The target is the NTP pyrophosphohydrolase MazG putative catalytic core domain-containing protein.

Target sequence: MNKSINDLVKAAHENAVSKGWWDEERSFGEIVALIHSEASEALEDYRNGHAPTDEWYQHKIDGYSVMQLTDEYKPCGIPSELADIVIRVMDACGRYGIDLEQAISEKMAYNATRPQRHGGKVI

Starting minibinder sequence: NNYKGIPFTPEVQEDIEYTLAELFDEMMAKLDSLSNEQVIRLSRLFRQMVQALLDKDAERFYELRDEFEAVL

Folding the sequences together gives this model.
């Protein structure tokens, strides 16, 4: 079964609620700061010399890195950090009742109509 | 230190949240001029500042903010 974006929003938010993340009040500014933090982790990996597609797995108990995924290992690398950004966005959308799928569709349609950046300045 | 005893009021939380957004924008604007080592350190400091916000620890936040600005 294919999951829609809104199905993923629901799943991400239900998981966050089940883990107690929303048991405390969380301001929107705090949510933005956390999204920025995940972007900073991706940037750290890139500046450490990792390609955007590099993936590895870190052993949770002793911190050694390996190239295989098991329940004992944490996903690492730019793809994982980008996934964390998306998961935080989806969790927030679930919290606020934002129809993320519709918002993406509207934005993509608008972006498809924009003039070429070199050919004009957008205000 | 200059930040000992700052209460974590709603006004302080708003200042911290605003400051984090502004510092992130400044870091992005300077990426081409910062060394890899500087970017790595700034990224780690940013994570620590966000953790200080979550911990409601204003003293730690502003100390980390000063370290961040010194690299930047």

All structures here are computed, so every effect on binding is a prediction rather than a measurement.

The Phe24 to Lys, Phe46 to Met variant is predicted to be a much weaker binder than the starting sequence. Both phenylalanines pack against target His36, with Phe46 also meeting Ser37. The variant has no reliable pose, perhaps because flexible chains replace both rings.

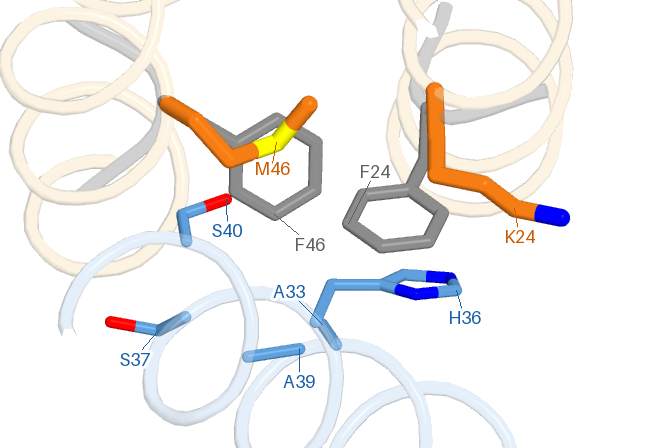
Phe24 to Lys and Phe46 to Met near target His36 and Ser37, with old side chains gray, new ones orange and target residues blue. Each close-up shows one of several predicted models, with close polar atoms joined by dashes; only those that persist from model to model count as bonds in the text.

If Leu31 to Val, Val39 to Tyr and Lys56 to Arg are made, binding is likely to be better. Val31 gives up packing on target Leu43, but Tyr39, in the second helix, packs against target Leu43, Glu44 and Arg47 and hydrogen bonds to Ser40. Arg56 forms salt bridges with target Glu24 and Glu30, where lysine had no lasting contact. Either gain could contribute, and this candidate becomes the parent sequence.

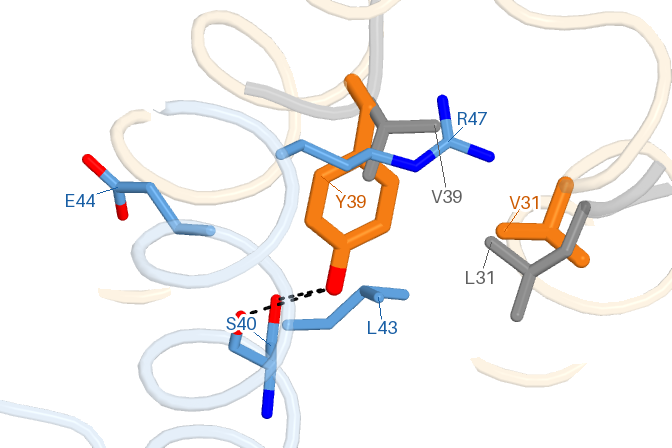
Val39 to Tyr and Leu31 to Val beside target Ser40, Leu43, Glu44 and Arg47.

Carrying Asn36 to Asp, Tyr39 to Phe, Arg44 to Lys and Arg47 to Gln, the binder is predicted to bind worse than the parent sequence. Phe39 lacks the hydroxyl that bonds to target Ser40, and neutral Gln47 loses the salt bridges to target Glu41 and Glu44. These losses may outweigh Asp36's new salt bridge to target Arg47.

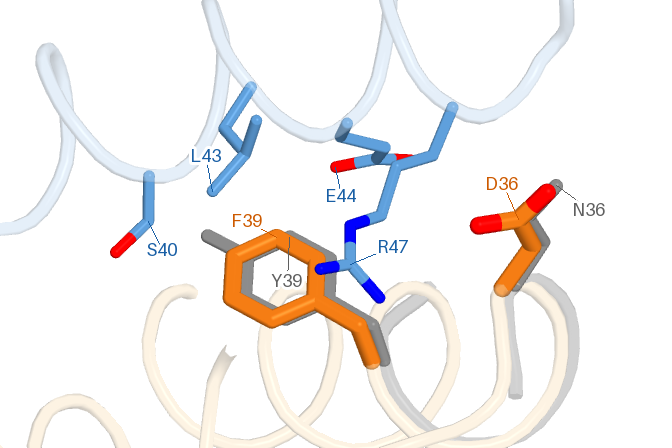
Tyr39 to Phe and Asn36 to Asp beside target Ser40, Leu43, Glu44 and Arg47.

The computed outcome of Glu17 to Tyr, Arg47 to Glu, Leu53 to Ala and Arg56 to Thr is a large loss of target engagement. No credible complex emerges. In the parent sequence, Glu17 hydrogen bonds to target Ser27, Leu53 rests on target Glu30, and both arginines pair with glutamates. Glu47 would probably be repelled by this acidic surface.

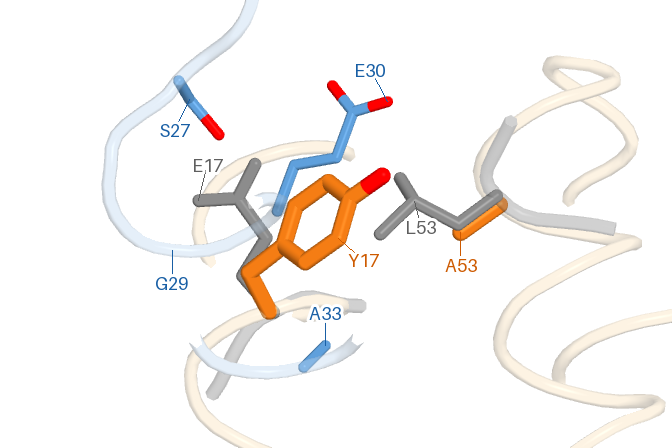
Glu17 to Tyr and Leu53 to Ala near target Ser27, Gly29 and Glu30.

When Leu34 to Asp, Ile40 to Leu, Leu53 to His and Arg56 to Asn are modeled, the complex is strongly destabilized. Its pose is uncertain. Asn56 cannot replace the arginine's charge, and His53 puts a polar ring where leucine packs on target Glu30, though neither edit can be singled out.

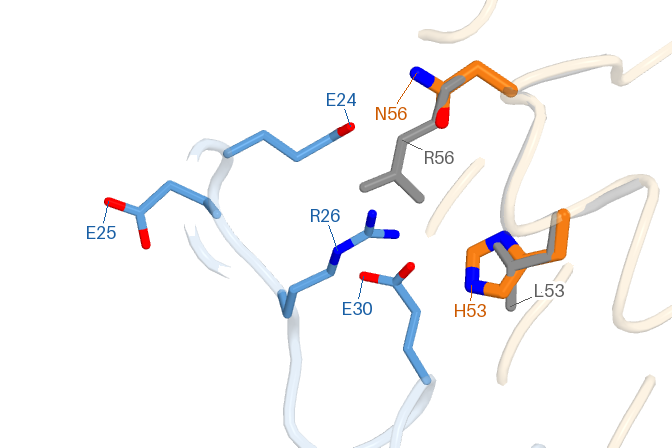
Arg56 to Asn and Leu53 to His near target Glu24 and Glu30, with the variant laid onto the parent sequence's pose.

The candidate with Arg44 to Lys, Phe46 to Tyr, Leu54 to Met and Arg56 to Lys is predicted to be looser than the parent sequence. The first three edits preserve their contacts, but Lys56 only grazes target Glu24. Arginine's longer, branched tip may be needed to span target Glu24 and Glu30.

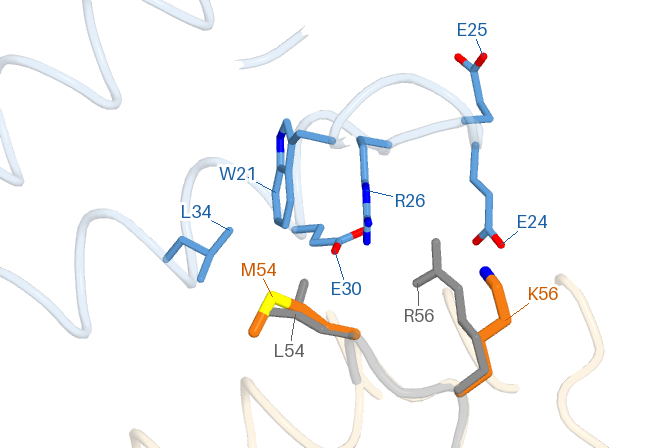
Leu54 to Met and Arg56 to Lys near target Trp21, Glu24, Glu30 and Leu34.

The Ser35 to Leu, Arg56 to Val variant is predicted to be a far weaker binder than the parent sequence. Leu35 loses the loop's backbone hydrogen bond from that position to target Arg47. Short, uncharged Val56 makes no sustained contact, again suggesting that the arginine's salt bridges matter.

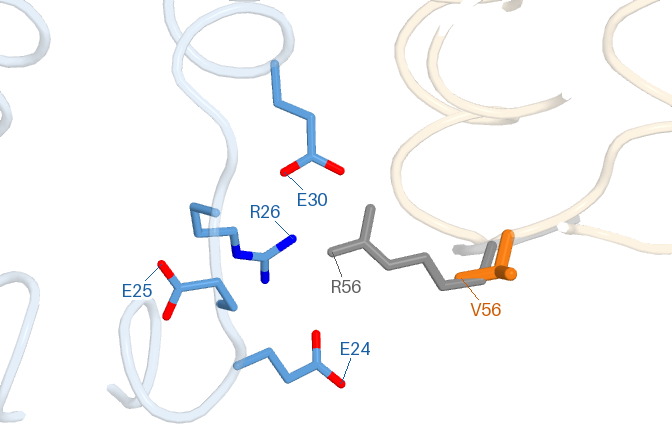
Arg56 to Val near target Glu24, Glu25, Arg26 and Glu30.

If Gln13 to Glu and Phe24 to Met are made, binding is likely to be much poorer. Glu13 brings a negative charge close to target Glu30. Met24 still meets target His36, although without a ring's flat face, and binder Ser43 loses its bond to the target Ser40 backbone.

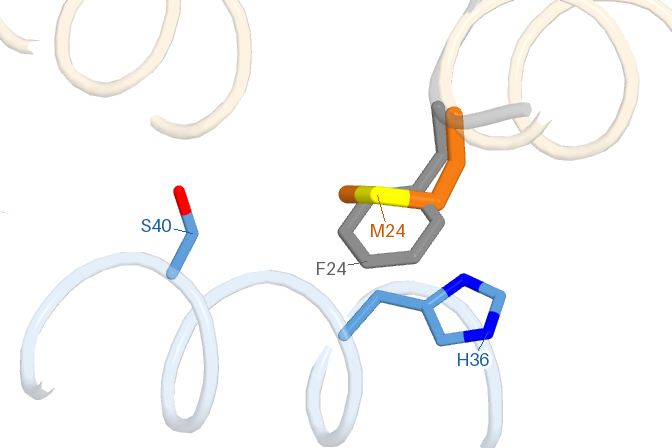
Phe24 to Met beside target His36 and Ser40.

Carrying Phe24 to Tyr and Ile40 to Thr, the binder is predicted to bind better than the parent sequence. Tyr24 keeps a ring against target His36. Thr40 still packs on target Glu44 and now hydrogen bonds to Asn48, so a hydroxyl appears to suit this polar patch. Both edits enter the parent sequence.

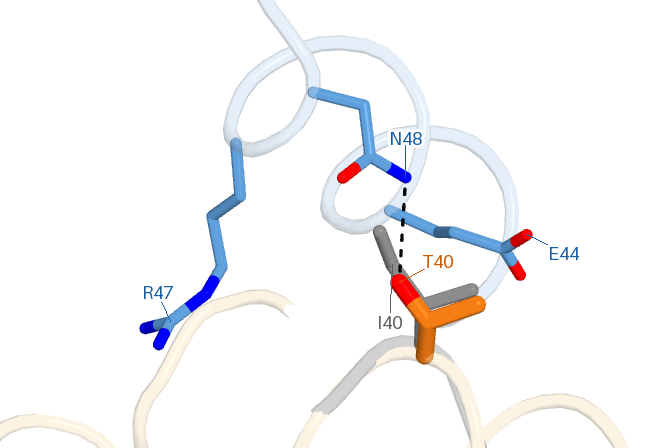
Ile40 to Thr beside target Glu44, Arg47 and Asn48.

The computed outcome of Pro7 to Glu and Arg47 to Lys is essentially no change in engagement. Position 7 stays clear of the target. Lys47 keeps the salt bridge to target Glu41 but not to Glu44, suggesting that the latter is dispensable here. The parent sequence is retained.

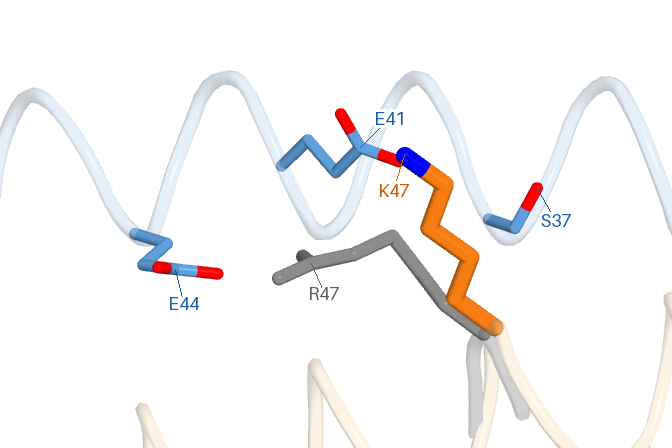
Arg47 to Lys near target Ser37, Glu41 and Glu44.

When Leu20 to Ile, Tyr24 to Asn and Leu34 to Gln are modeled, the complex is severely destabilized. No dependable pose results. Asn24 removes the ring facing target His36. The two leucines offer only a glancing contact with target Ala33 and a backbone bond to target Arg47, but may support the binder's fold.

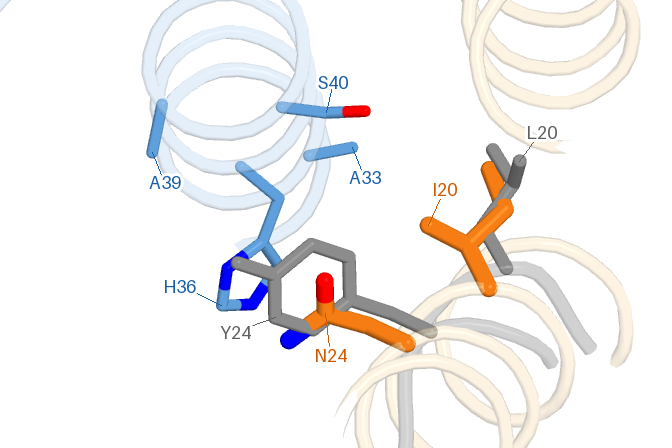
Tyr24 to Asn and Leu20 to Ile near target Ala33 and His36.

The candidate with Tyr24 to Thr, Ser43 to Tyr and Leu54 to Val is predicted to be far looser than the parent sequence. Thr24 and Val54 keep their partners with smaller side chains. Tyr43 loses serine's hydrogen bonds to target Ser40 and Glu44, and Tyr39 also stops bonding to Ser40, possibly through crowding.

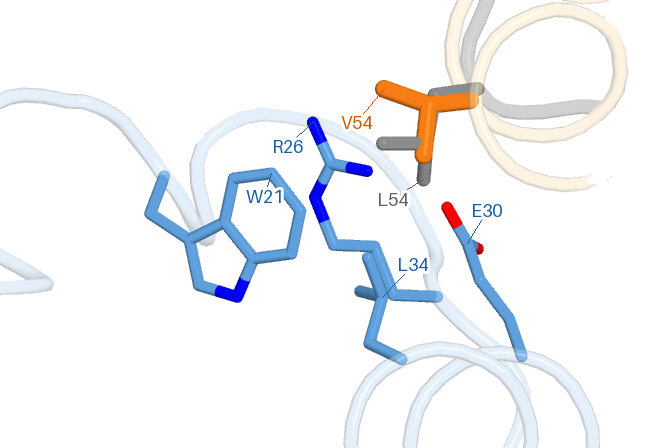
Leu54 to Val near target Trp21 and Leu34.

The Tyr24 to His, Arg44 to Ala variant is predicted to be a weaker binder than the parent sequence. His24 still packs on target His36, but Ala44 forfeits the salt bridge to target Glu44. Hydrogen bonds from binder Tyr39 and Ser43 to target Ser40 also drop away.

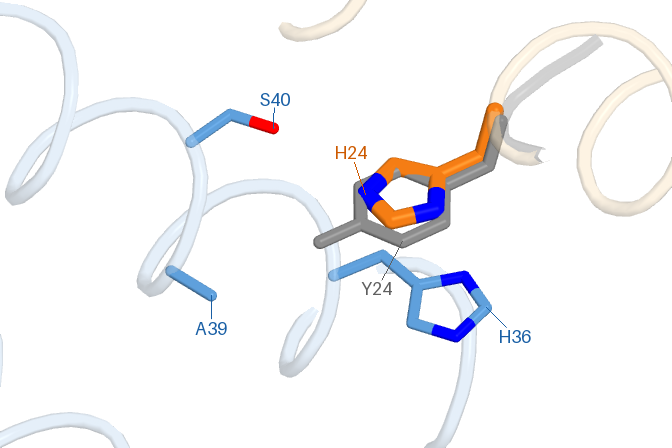
Tyr24 to His beside target His36, Ala39 and Ser40.

If Thr40 to His and Ser43 to Gly are made, binding is likely to be far poorer. His40 bonds to target Glu44 instead of Asn48, and binder Arg44 loses its salt bridge. Gly43 abandons serine's bonds to target Ser40 and Glu44 and may also loosen the helix.

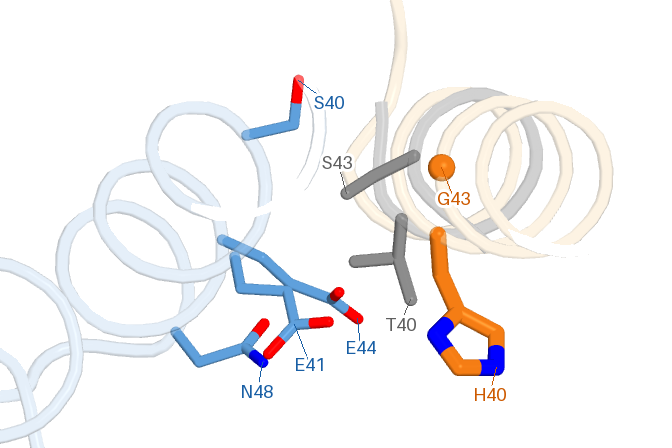
Ser43 to Gly and Thr40 to His near target Ser40, Glu44 and Asn48.

Carrying Gln13 to Val, Leu34 to Phe, Tyr39 to Asp and Leu54 to Ala, the binder is predicted to bind much worse than the parent sequence. It cannot be placed with confidence. Asp39 plausibly trades ring packing for repulsion by target Glu44, while Ala54 shortens the side chain that reaches target Trp21 and Leu34.

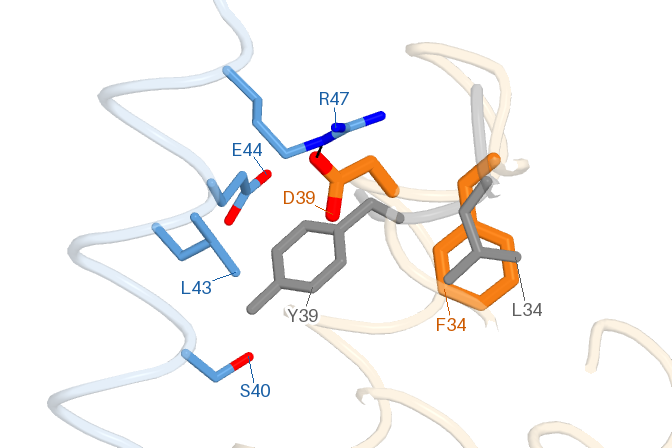
Tyr39 to Asp and Leu34 to Phe near target Ser40, Leu43, Glu44 and Arg47.

The computed outcome of Leu34 to Tyr, Val50 to Leu and Leu53 to Ile is a large loss of engagement. Tyr34 and Leu50 keep their contacts, but Ile53 only brushes target Glu30, Leu54 leaves target Leu34, and Ser43 loses its bond to the target Ser40 backbone. Altered side-chain shapes may shift the second helix.

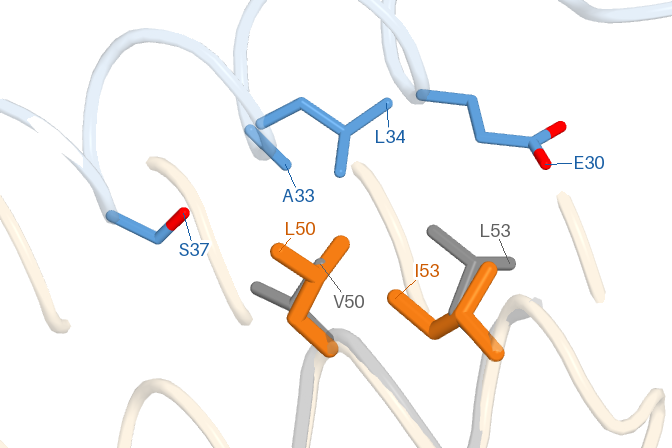
Val50 to Leu and Leu53 to Ile near target Glu30, Ala33 and Leu34.

When Tyr24 to Glu and Leu54 to Pro are modeled, the complex is greatly destabilized. Glu24 meets target His36 without an aromatic surface. Pro54 loses the packing on target Trp21 and Leu34 and probably distorts the end of its helix.

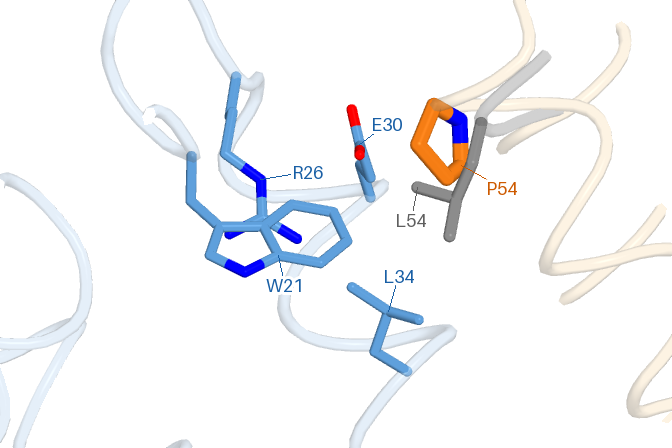
Leu54 to Pro near target Trp21, Glu30 and Leu34.

The candidate with Asp25 to Ser, Glu37 to Val, Arg47 to Lys and Glu67 to Gln is predicted to be tighter than the parent sequence. Contacts do not explain this: positions 25, 37 and 67 have no persistent target partner, and Lys47 again keeps its bridge to target Glu41 while losing Glu44. Removing three negative charges may ease approach to an acidic surface. All four edits are kept.

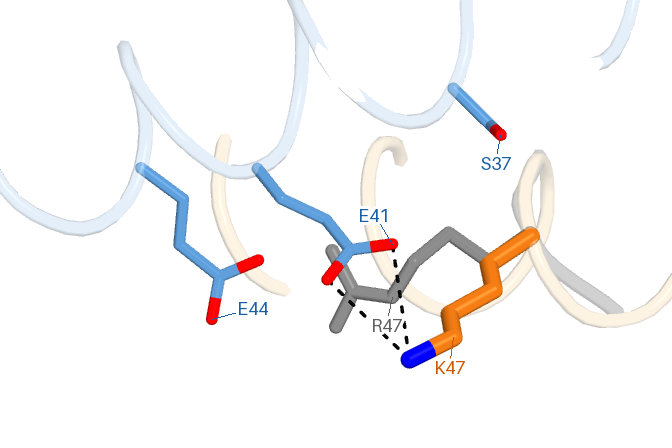
Arg47 to Lys near target Ser37, Glu41 and Glu44.

This candidate is the best overall, with a confidently modeled interface and predicted binding far better than that of the starting sequence.

Final sequence: NNYKGIPFTPEVQEDIEYTLAELYSEMMAKVDSLSNVQYTRLSRLFKQMVQALLDRDAERFYELRDQFEAVL

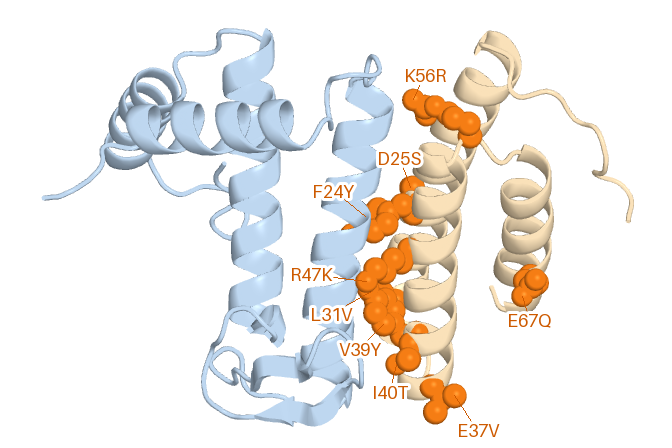
The final complex, with the target pale blue, the binder pale orange and side chains that differ from the start as orange spheres.

Because the edits come in groups, preferences at single positions remain inferences. The predictions favor a binder whose second helix carries most of the interface, with Tyr39 packing on target Leu43, Glu44 and Arg47 and bonding to Ser40. They favor small hydroxyl side chains at binder positions 40 and 43, facing target Asn48, Glu44 and Ser40, and positive charges at 44, 47 and 56, facing the target's glutamates. Lysine serves at 47, whereas arginine is preferred at 56.

The predictions also favor phenylalanine or tyrosine at binder position 24 and Phe46 against target His36, together with Val50, Leu53 and Leu54 over target Ala33, Leu34, Glu30 and Trp21. The backbone of binder residues 31, 34 and 35 holds target Arg47. They disfavor new acidic residues near the target's glutamates, nonaromatic residues at 24, glycine or a bulky ring at 43, shortened side chains or proline at 54, and loss of Arg56.